# Shaping a minibinder against a TfoX N-terminal domain

The target is a TfoX N-terminal domain-containing protein from a Bdellovibrionales bacterium. The site is mostly loops, which present aromatic, aliphatic and positively charged side chains, with a few strand residues alongside.

Target sequence, possibly one domain of the protein: MEHFLEPLMDHPSYFSKRMFGGLAIYYEDLMVLVLTETPGDREWRGTKYNFDLWNGVLICTDRDRQPGLHENFKGLVSHPVLGKWLYLPMSDSEFESTFTQLVGAIGTNSPLIGIVPGARSKKRQTKGRKKKSGRAQRR

Starting design, a helical minibinder of 80 residues: MRELYEKLYDEYKEKAEKYDKEGGGSPKFMQEMSQFYYDKVLKETGDEELADKIADNVLIFYMYGGSDKEAFIKMLEELE

Predicted starting complex, target first:
Amino acid sequence: MEHFLEPLMDHPSYFSKRMFGGLAIYYEDLMVLVLTETPGDREWRGTKYNFDLWNGVLICTDRDRQPGLHENFKGLVSHPVLGKWLYLPMSDSEFESTFTQLVGAIGTNSPLIGIVPGARSKKRQTKGRKKKSGRAQRR
Amino acid sequence: MRELYEKLYDEYKEKAEKYDKEGGGSPKFMQEMSQFYYDKVLKETGDEELADKIADNVLIFYMYGGSDKEAFIKMLEELE
């Protein structure tokens, strides 16, 4: 799923970090997405869902911006565990189109996506090294 | 309530340090953290809605890389 991020990867502000068996994506000093690739789990607190909870794209946002995201992008749901964020399950019939549109919005600095990360998240690789396009980060 | 929130922060600090060290862990850590905070708040208050809100906000605070005690407690106070 990382290939959808190619439009952002050429920008010097792009970087990623491993998180929770997935990948946190940073752009223009904001945390914008978390990619998750752990299929099979569809149940939380006795509720069964029509999608995998951790196989898709988490959109870093807040409750005030969720209505605008729903208006601009179809197929987004509230995440069952991370209720402040929106989520695009990989099983959505328009997953590729919607993910491409989300990436386009991030690349044009949509005010609807992204949060300023805290100190624990701002630890980057040492200076003088650049993240290579398409290369996975260590654990 | 502040006494409870300070205890929640102390536990958060330990959990966040552990999860950061384990890096690239399973999403199961997020579910475990959510369940811990939900259960603890429900036990102390009997309020399911508050327990759910606190669990959600603590997880998001972790996801954002939050570490400041006063920011954590203020976040929880705003949920009451």

Every structure and binding effect described here is a computational prediction, not a measurement. Each variant makes one replacement in the current lead, the best design so far, and is compared with it.

## Contacts with the target's arginines

We begin with glutamine in place of Asp20, a first-helix residue that forms a salt bridge with target Arg120. Predicted affinity after this replacement is reduced, and no reliable pose emerges. A neutral amide cannot pair charges with arginine, which may matter in the starting arrangement.

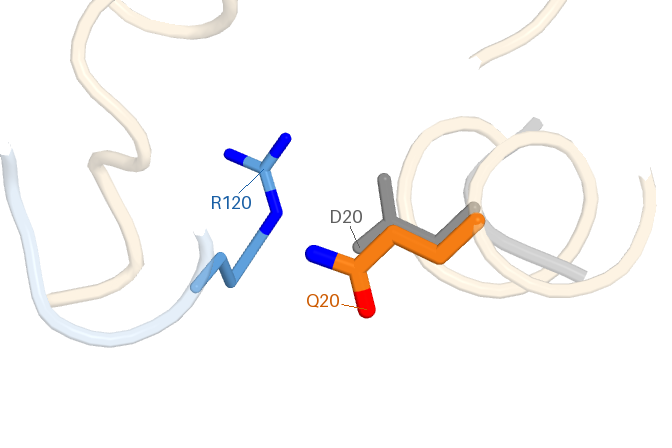
Glutamine in place of binder Asp20 near target Arg120, with the old side chain gray, the new one orange and target residues blue. Dashes in these pictures mark polar contacts in a single prediction; some don't hold up in repeat predictions, and the text doesn't count them.

In the second helix, binder Tyr38 rests against target Arg45. With glutamate in its place, the variant is predicted to bind less strongly than the current lead. Its pose is uncertain, but the ring's broad surface may serve this arginine better than an opposite charge does.

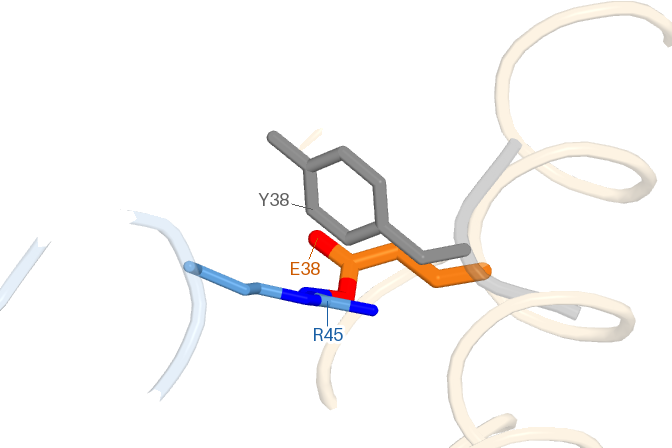
Glutamate in place of binder Tyr38, with target Arg45.

## The third helix and the loop after it

Binder Tyr64 lies against target Trp85 and Ile115 and hydrogen-bonds to Trp85 and the Thr61 backbone, while its own backbone bonds to target Gly118 and Ser121. Phenylalanine in its place lowers computed affinity. The pose shifts, the ring meets target Met31, Ile115, Pro117 and Arg120, and binder Asp20 and Tyr62 lose hold of Arg120. A bulky ring with no polar anchor may fit poorly here.

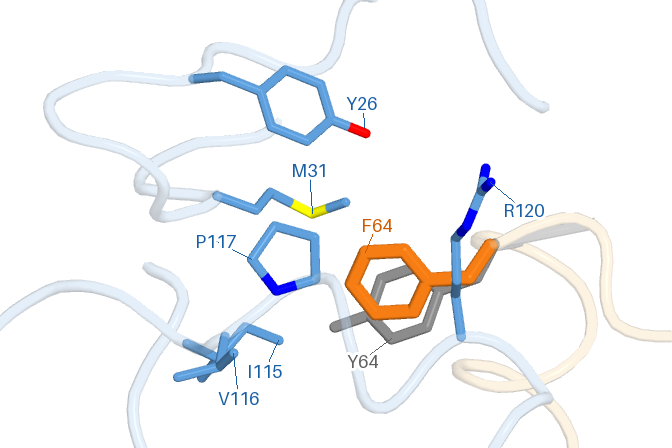
Phenylalanine in place of binder Tyr64, with target Met31, Ile115, Pro117 and Arg120.

Binder Leu59 touches target Leu82. The variant with isoleucine in its place is modelled as an equivalent binder, so leucine stays. Isoleucine reaches target Val81 as well as Leu82, and this greasy patch apparently accepts either isomer.

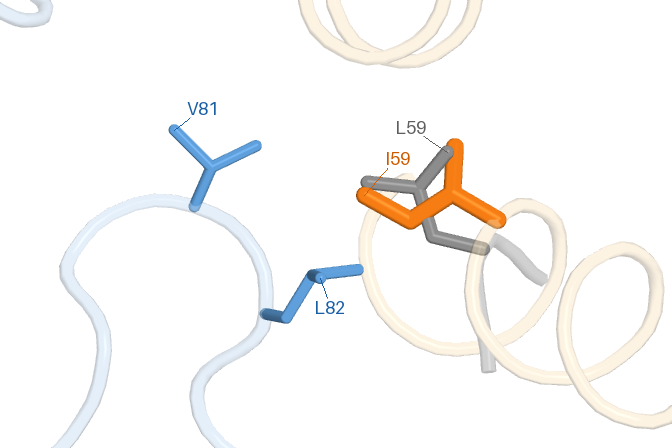
Isoleucine in place of binder Leu59, with target Val81 and Leu82.

The same contact with target Leu82 is altered by phenylalanine in place of Leu59. Predicted affinity is sharply reduced, and the model finds no dependable pose. Space that accommodates leucine or isoleucine is probably too tight for a rigid ring.

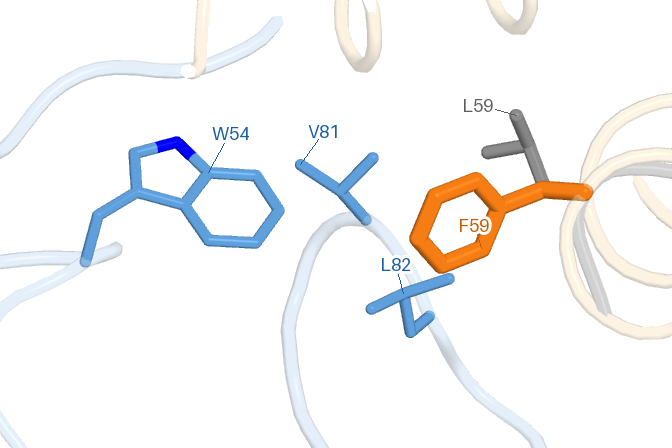
Phenylalanine in place of binder Leu59, with target Trp54, Val81 and Leu82.

Just past the helix, the backbone of binder Gly65 hydrogen-bonds to target Arg120 and Ser121. With serine in its place, the variant is expected to bind far less strongly, and its placement is unresolved. The turn may need a backbone shape or a close approach that only glycine readily allows.

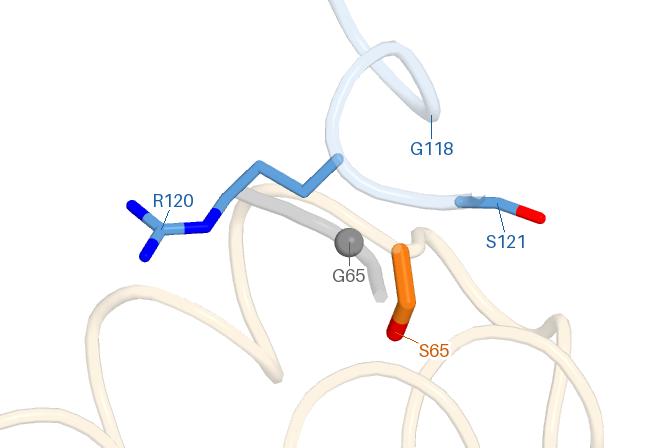
Serine in place of binder Gly65, with target Gly118, Arg120 and Ser121.

Now consider threonine in place of Tyr64, whose ring lies on target Trp85 and Ile115. This raises predicted affinity greatly, and the variant becomes the current lead. Thr64 nestles against target Met31, Ile115 and Pro117 and hydrogen-bonds to the Gly118 backbone. Binder Asp56, Phe61 and Gly65 gain contacts with target Lys84, Gly118 and Arg120, respectively.

Binder Asp20 and Tyr62 let go of Arg120, just as with phenylalanine, so those losses alone cannot explain either outcome. A small side chain offering both a methyl and a hydroxyl probably lets the helix seat more snugly.

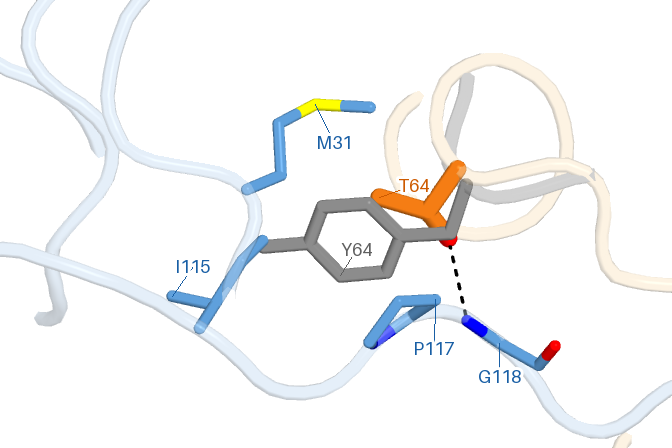
Threonine in place of binder Tyr64, with target Met31, Ile115, Pro117 and Gly118.

## The second helix and the loop before it

Binder Gln31 lies against target Trp44 and Trp54 and hydrogen-bonds to the latter. The variant with glutamate in its place is a weaker binder in the model. Those contacts survive, but the new negative charge sits near target Asp41, so repulsion is the likely cost.

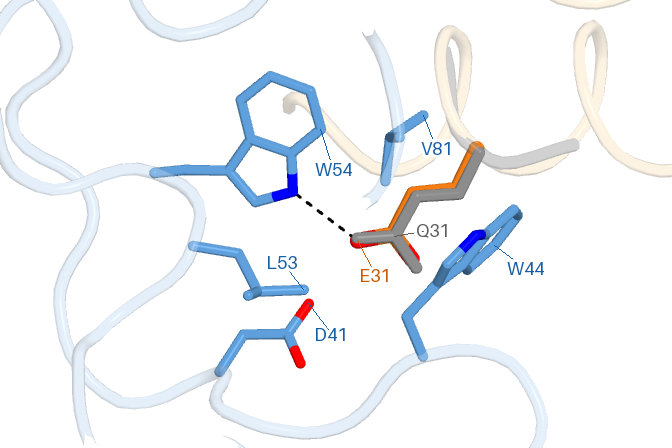
Glutamate in place of binder Gln31, with target Asp41, Trp44 and Trp54.

Binder Gly25 shares a backbone hydrogen bond with target Gly21. With proline in its place, predicted affinity is improved, and this replacement joins Thr64 in the current lead. Pro25 leans on target Met19 and makes a backbone bond with Phe20, while binder Gln31 stops packing against Trp54. Proline plausibly stiffens the loop while adding nonpolar contact.

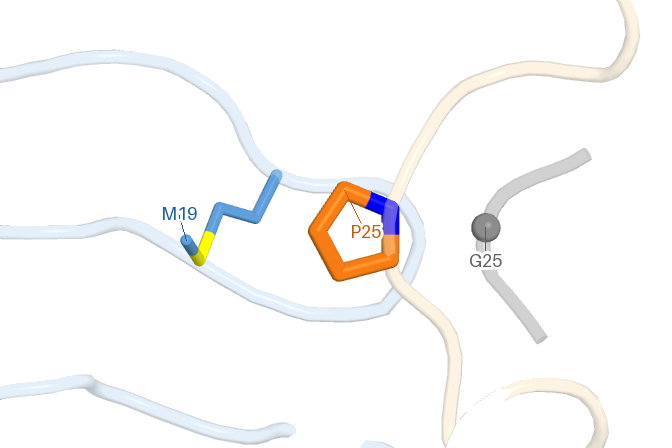
Proline in place of binder Gly25, with target Met19.

Binder Gln31 now touches target Trp44 and Val81 and still hydrogen-bonds to Trp54. With glutamate in its place in this setting, the variant is predicted to bind far less strongly. The charge again lies near target Asp41, supporting the case for repulsion. Binder Thr64 gains a backbone bond, but Pro25, Phe61 and Gly65 lose contacts, suggesting a wider disturbance.

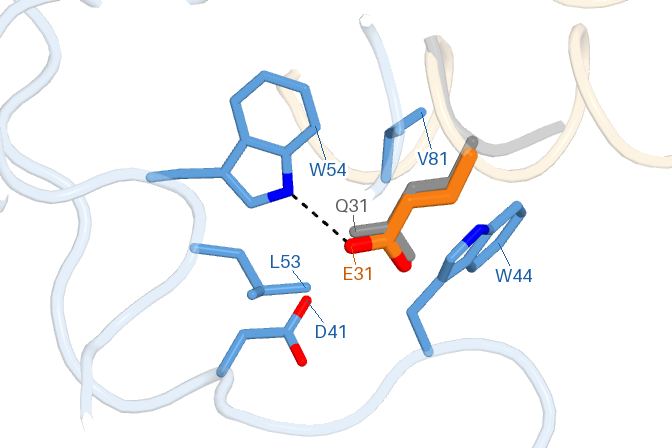
Glutamate in place of binder Gln31 in the Pro25 design, with target Asp41, Trp44, Trp54 and Val81.

## Around the target loop from Val81 to Trp85

In the third helix, binder Asp56 forms a salt bridge with target Arg63, bonds to the Gly83 backbone and rests on Gly83 and Lys84. Serine in its place lowers modelled affinity. It bonds to the backbones of target Val81 and Gly83, and contacts elsewhere reshuffle, with binder Asp20 regaining Arg120. These gains apparently cannot replace a negative charge between two basic residues.

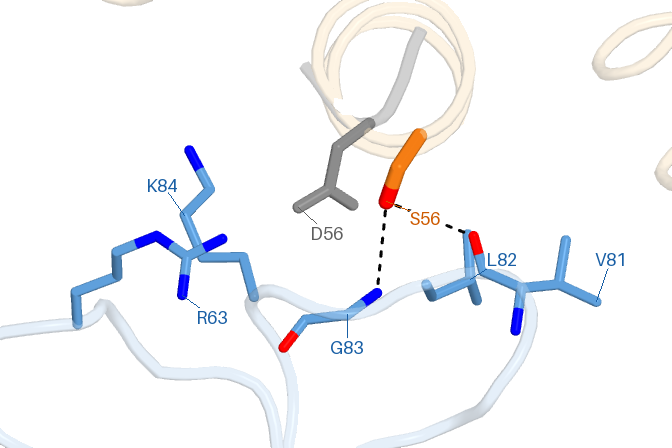
Serine in place of binder Asp56, with target Arg63, Val81, Gly83 and Lys84.

Binder Ser34, in the second helix, sits against target Trp44. The variant with asparagine in its place is predicted to be a much weaker binder. It keeps that contact and adds a hydrogen bond to the target Val81 backbone, so the contacts do not explain the drop. Crowding is one possibility.

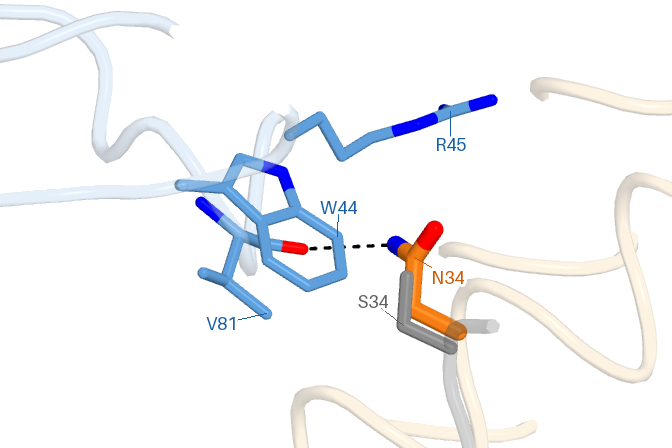
Asparagine in place of binder Ser34, with target Trp44, Arg45 and Val81.

## Other positions around the interface

Binder Gly24 has no lasting contact with the target in the current lead. With phenylalanine in its place, computed affinity is reduced. The ring reaches target Met19 and Phe20, but binder Pro25 loses Met19, so the newcomer may simply displace its neighbor.

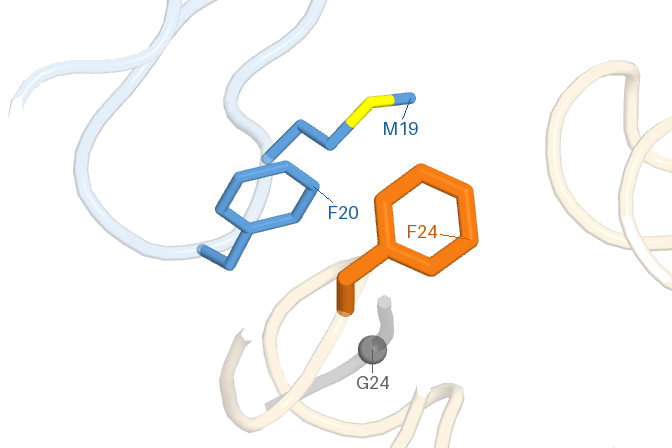
Phenylalanine in place of binder Gly24, with target Met19 and Phe20.

Binder Met75, in the fourth helix, also makes no persistent target contact. The variant with glutamate in its place is expected to bind less strongly. Glutamate makes none either, yet binder Phe61, Gly65 and Ser67 lose contacts with the target stretch from Gly118 to Arg120. The effect seems indirect, perhaps through the binder's own packing.

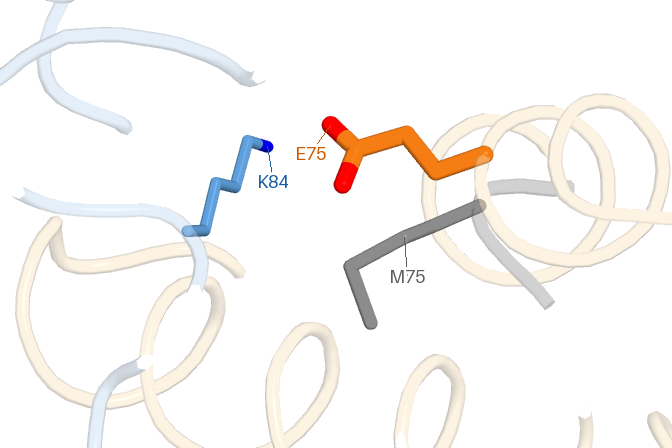
Glutamate in place of binder Met75, with target Lys84.

We return to binder Gln31, with its packing on target Trp44 and Val81 and its bond to Trp54. Threonine in its place lowers predicted affinity steeply. It touches all three residues but lacks the hydrogen bond, and binder Pro25, Phe61 and Ser67 lose contacts. Together with the glutamate variants, this suggests a need for both reach and neutrality.

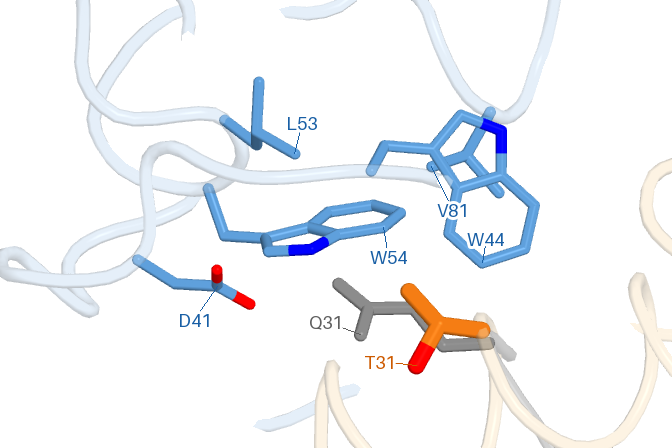
Threonine in place of binder Gln31, with target Trp44, Trp54 and Val81.

Binder Asn57, in the third helix, hydrogen-bonds to target Lys84. The variant with tyrosine in its place is modelled as a weaker binder. The ring lies against the lysine without bonding to it, probably a poor trade even though binder Thr64 gains a backbone bond to target Gly118.

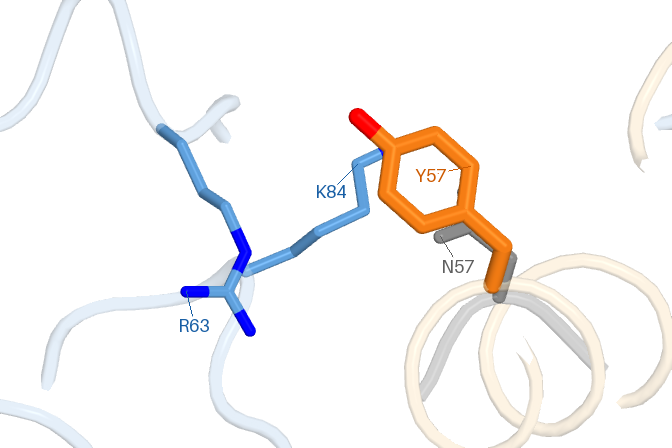
Tyrosine in place of binder Asn57, with target Arg63 and Lys84.

## What this target wants

The best design carries threonine in place of Tyr64 and proline in place of Gly25. It is predicted to bind far more strongly than the starting design, with a confidently modelled interface.

Final sequence: MRELYEKLYDEYKEKAEKYDKEGGPSPKFMQEMSQFYYDKVLKETGDEELADKIADNVLIFYMTGGSDKEAFIKMLEELE

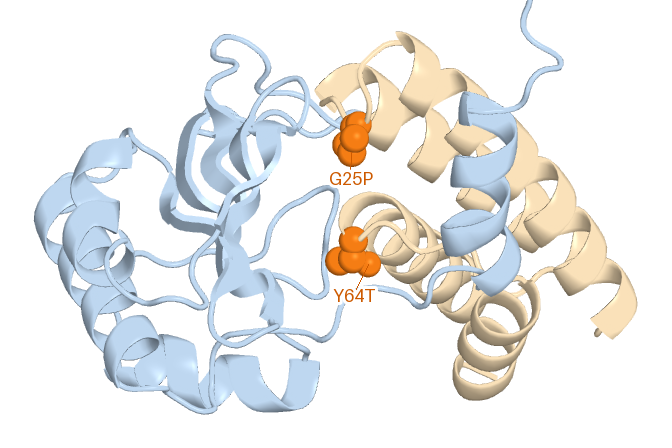
The final complex, with the target pale blue, the binder pale orange and the replaced side chains as orange spheres.

The predictions favor small, polar threonine at binder position 64, beside target Met31, Ile115 and Pro117, followed by glycine at 65. They favor proline at 25 against target Met19, and leucine or isoleucine at 59 against Leu82. Binder Ile60 and Met63, never varied, add nonpolar packing around target Trp85.

In the binder's second helix, the preferred residues are glutamine at 31 to bond with target Trp54, serine at 34 against Trp44 and tyrosine at 38 against Arg45. In the third, they are aspartate at 56 for target Arg63 and asparagine at 57 for Lys84.

The predictions argue against rings at binder positions 24, 57, 59 and 64, larger residues at 34 and 65, and negative charge at 75 or near target Asp41. An added contact is no guarantee of better predicted binding, so judge each replacement by its effect on the whole interface.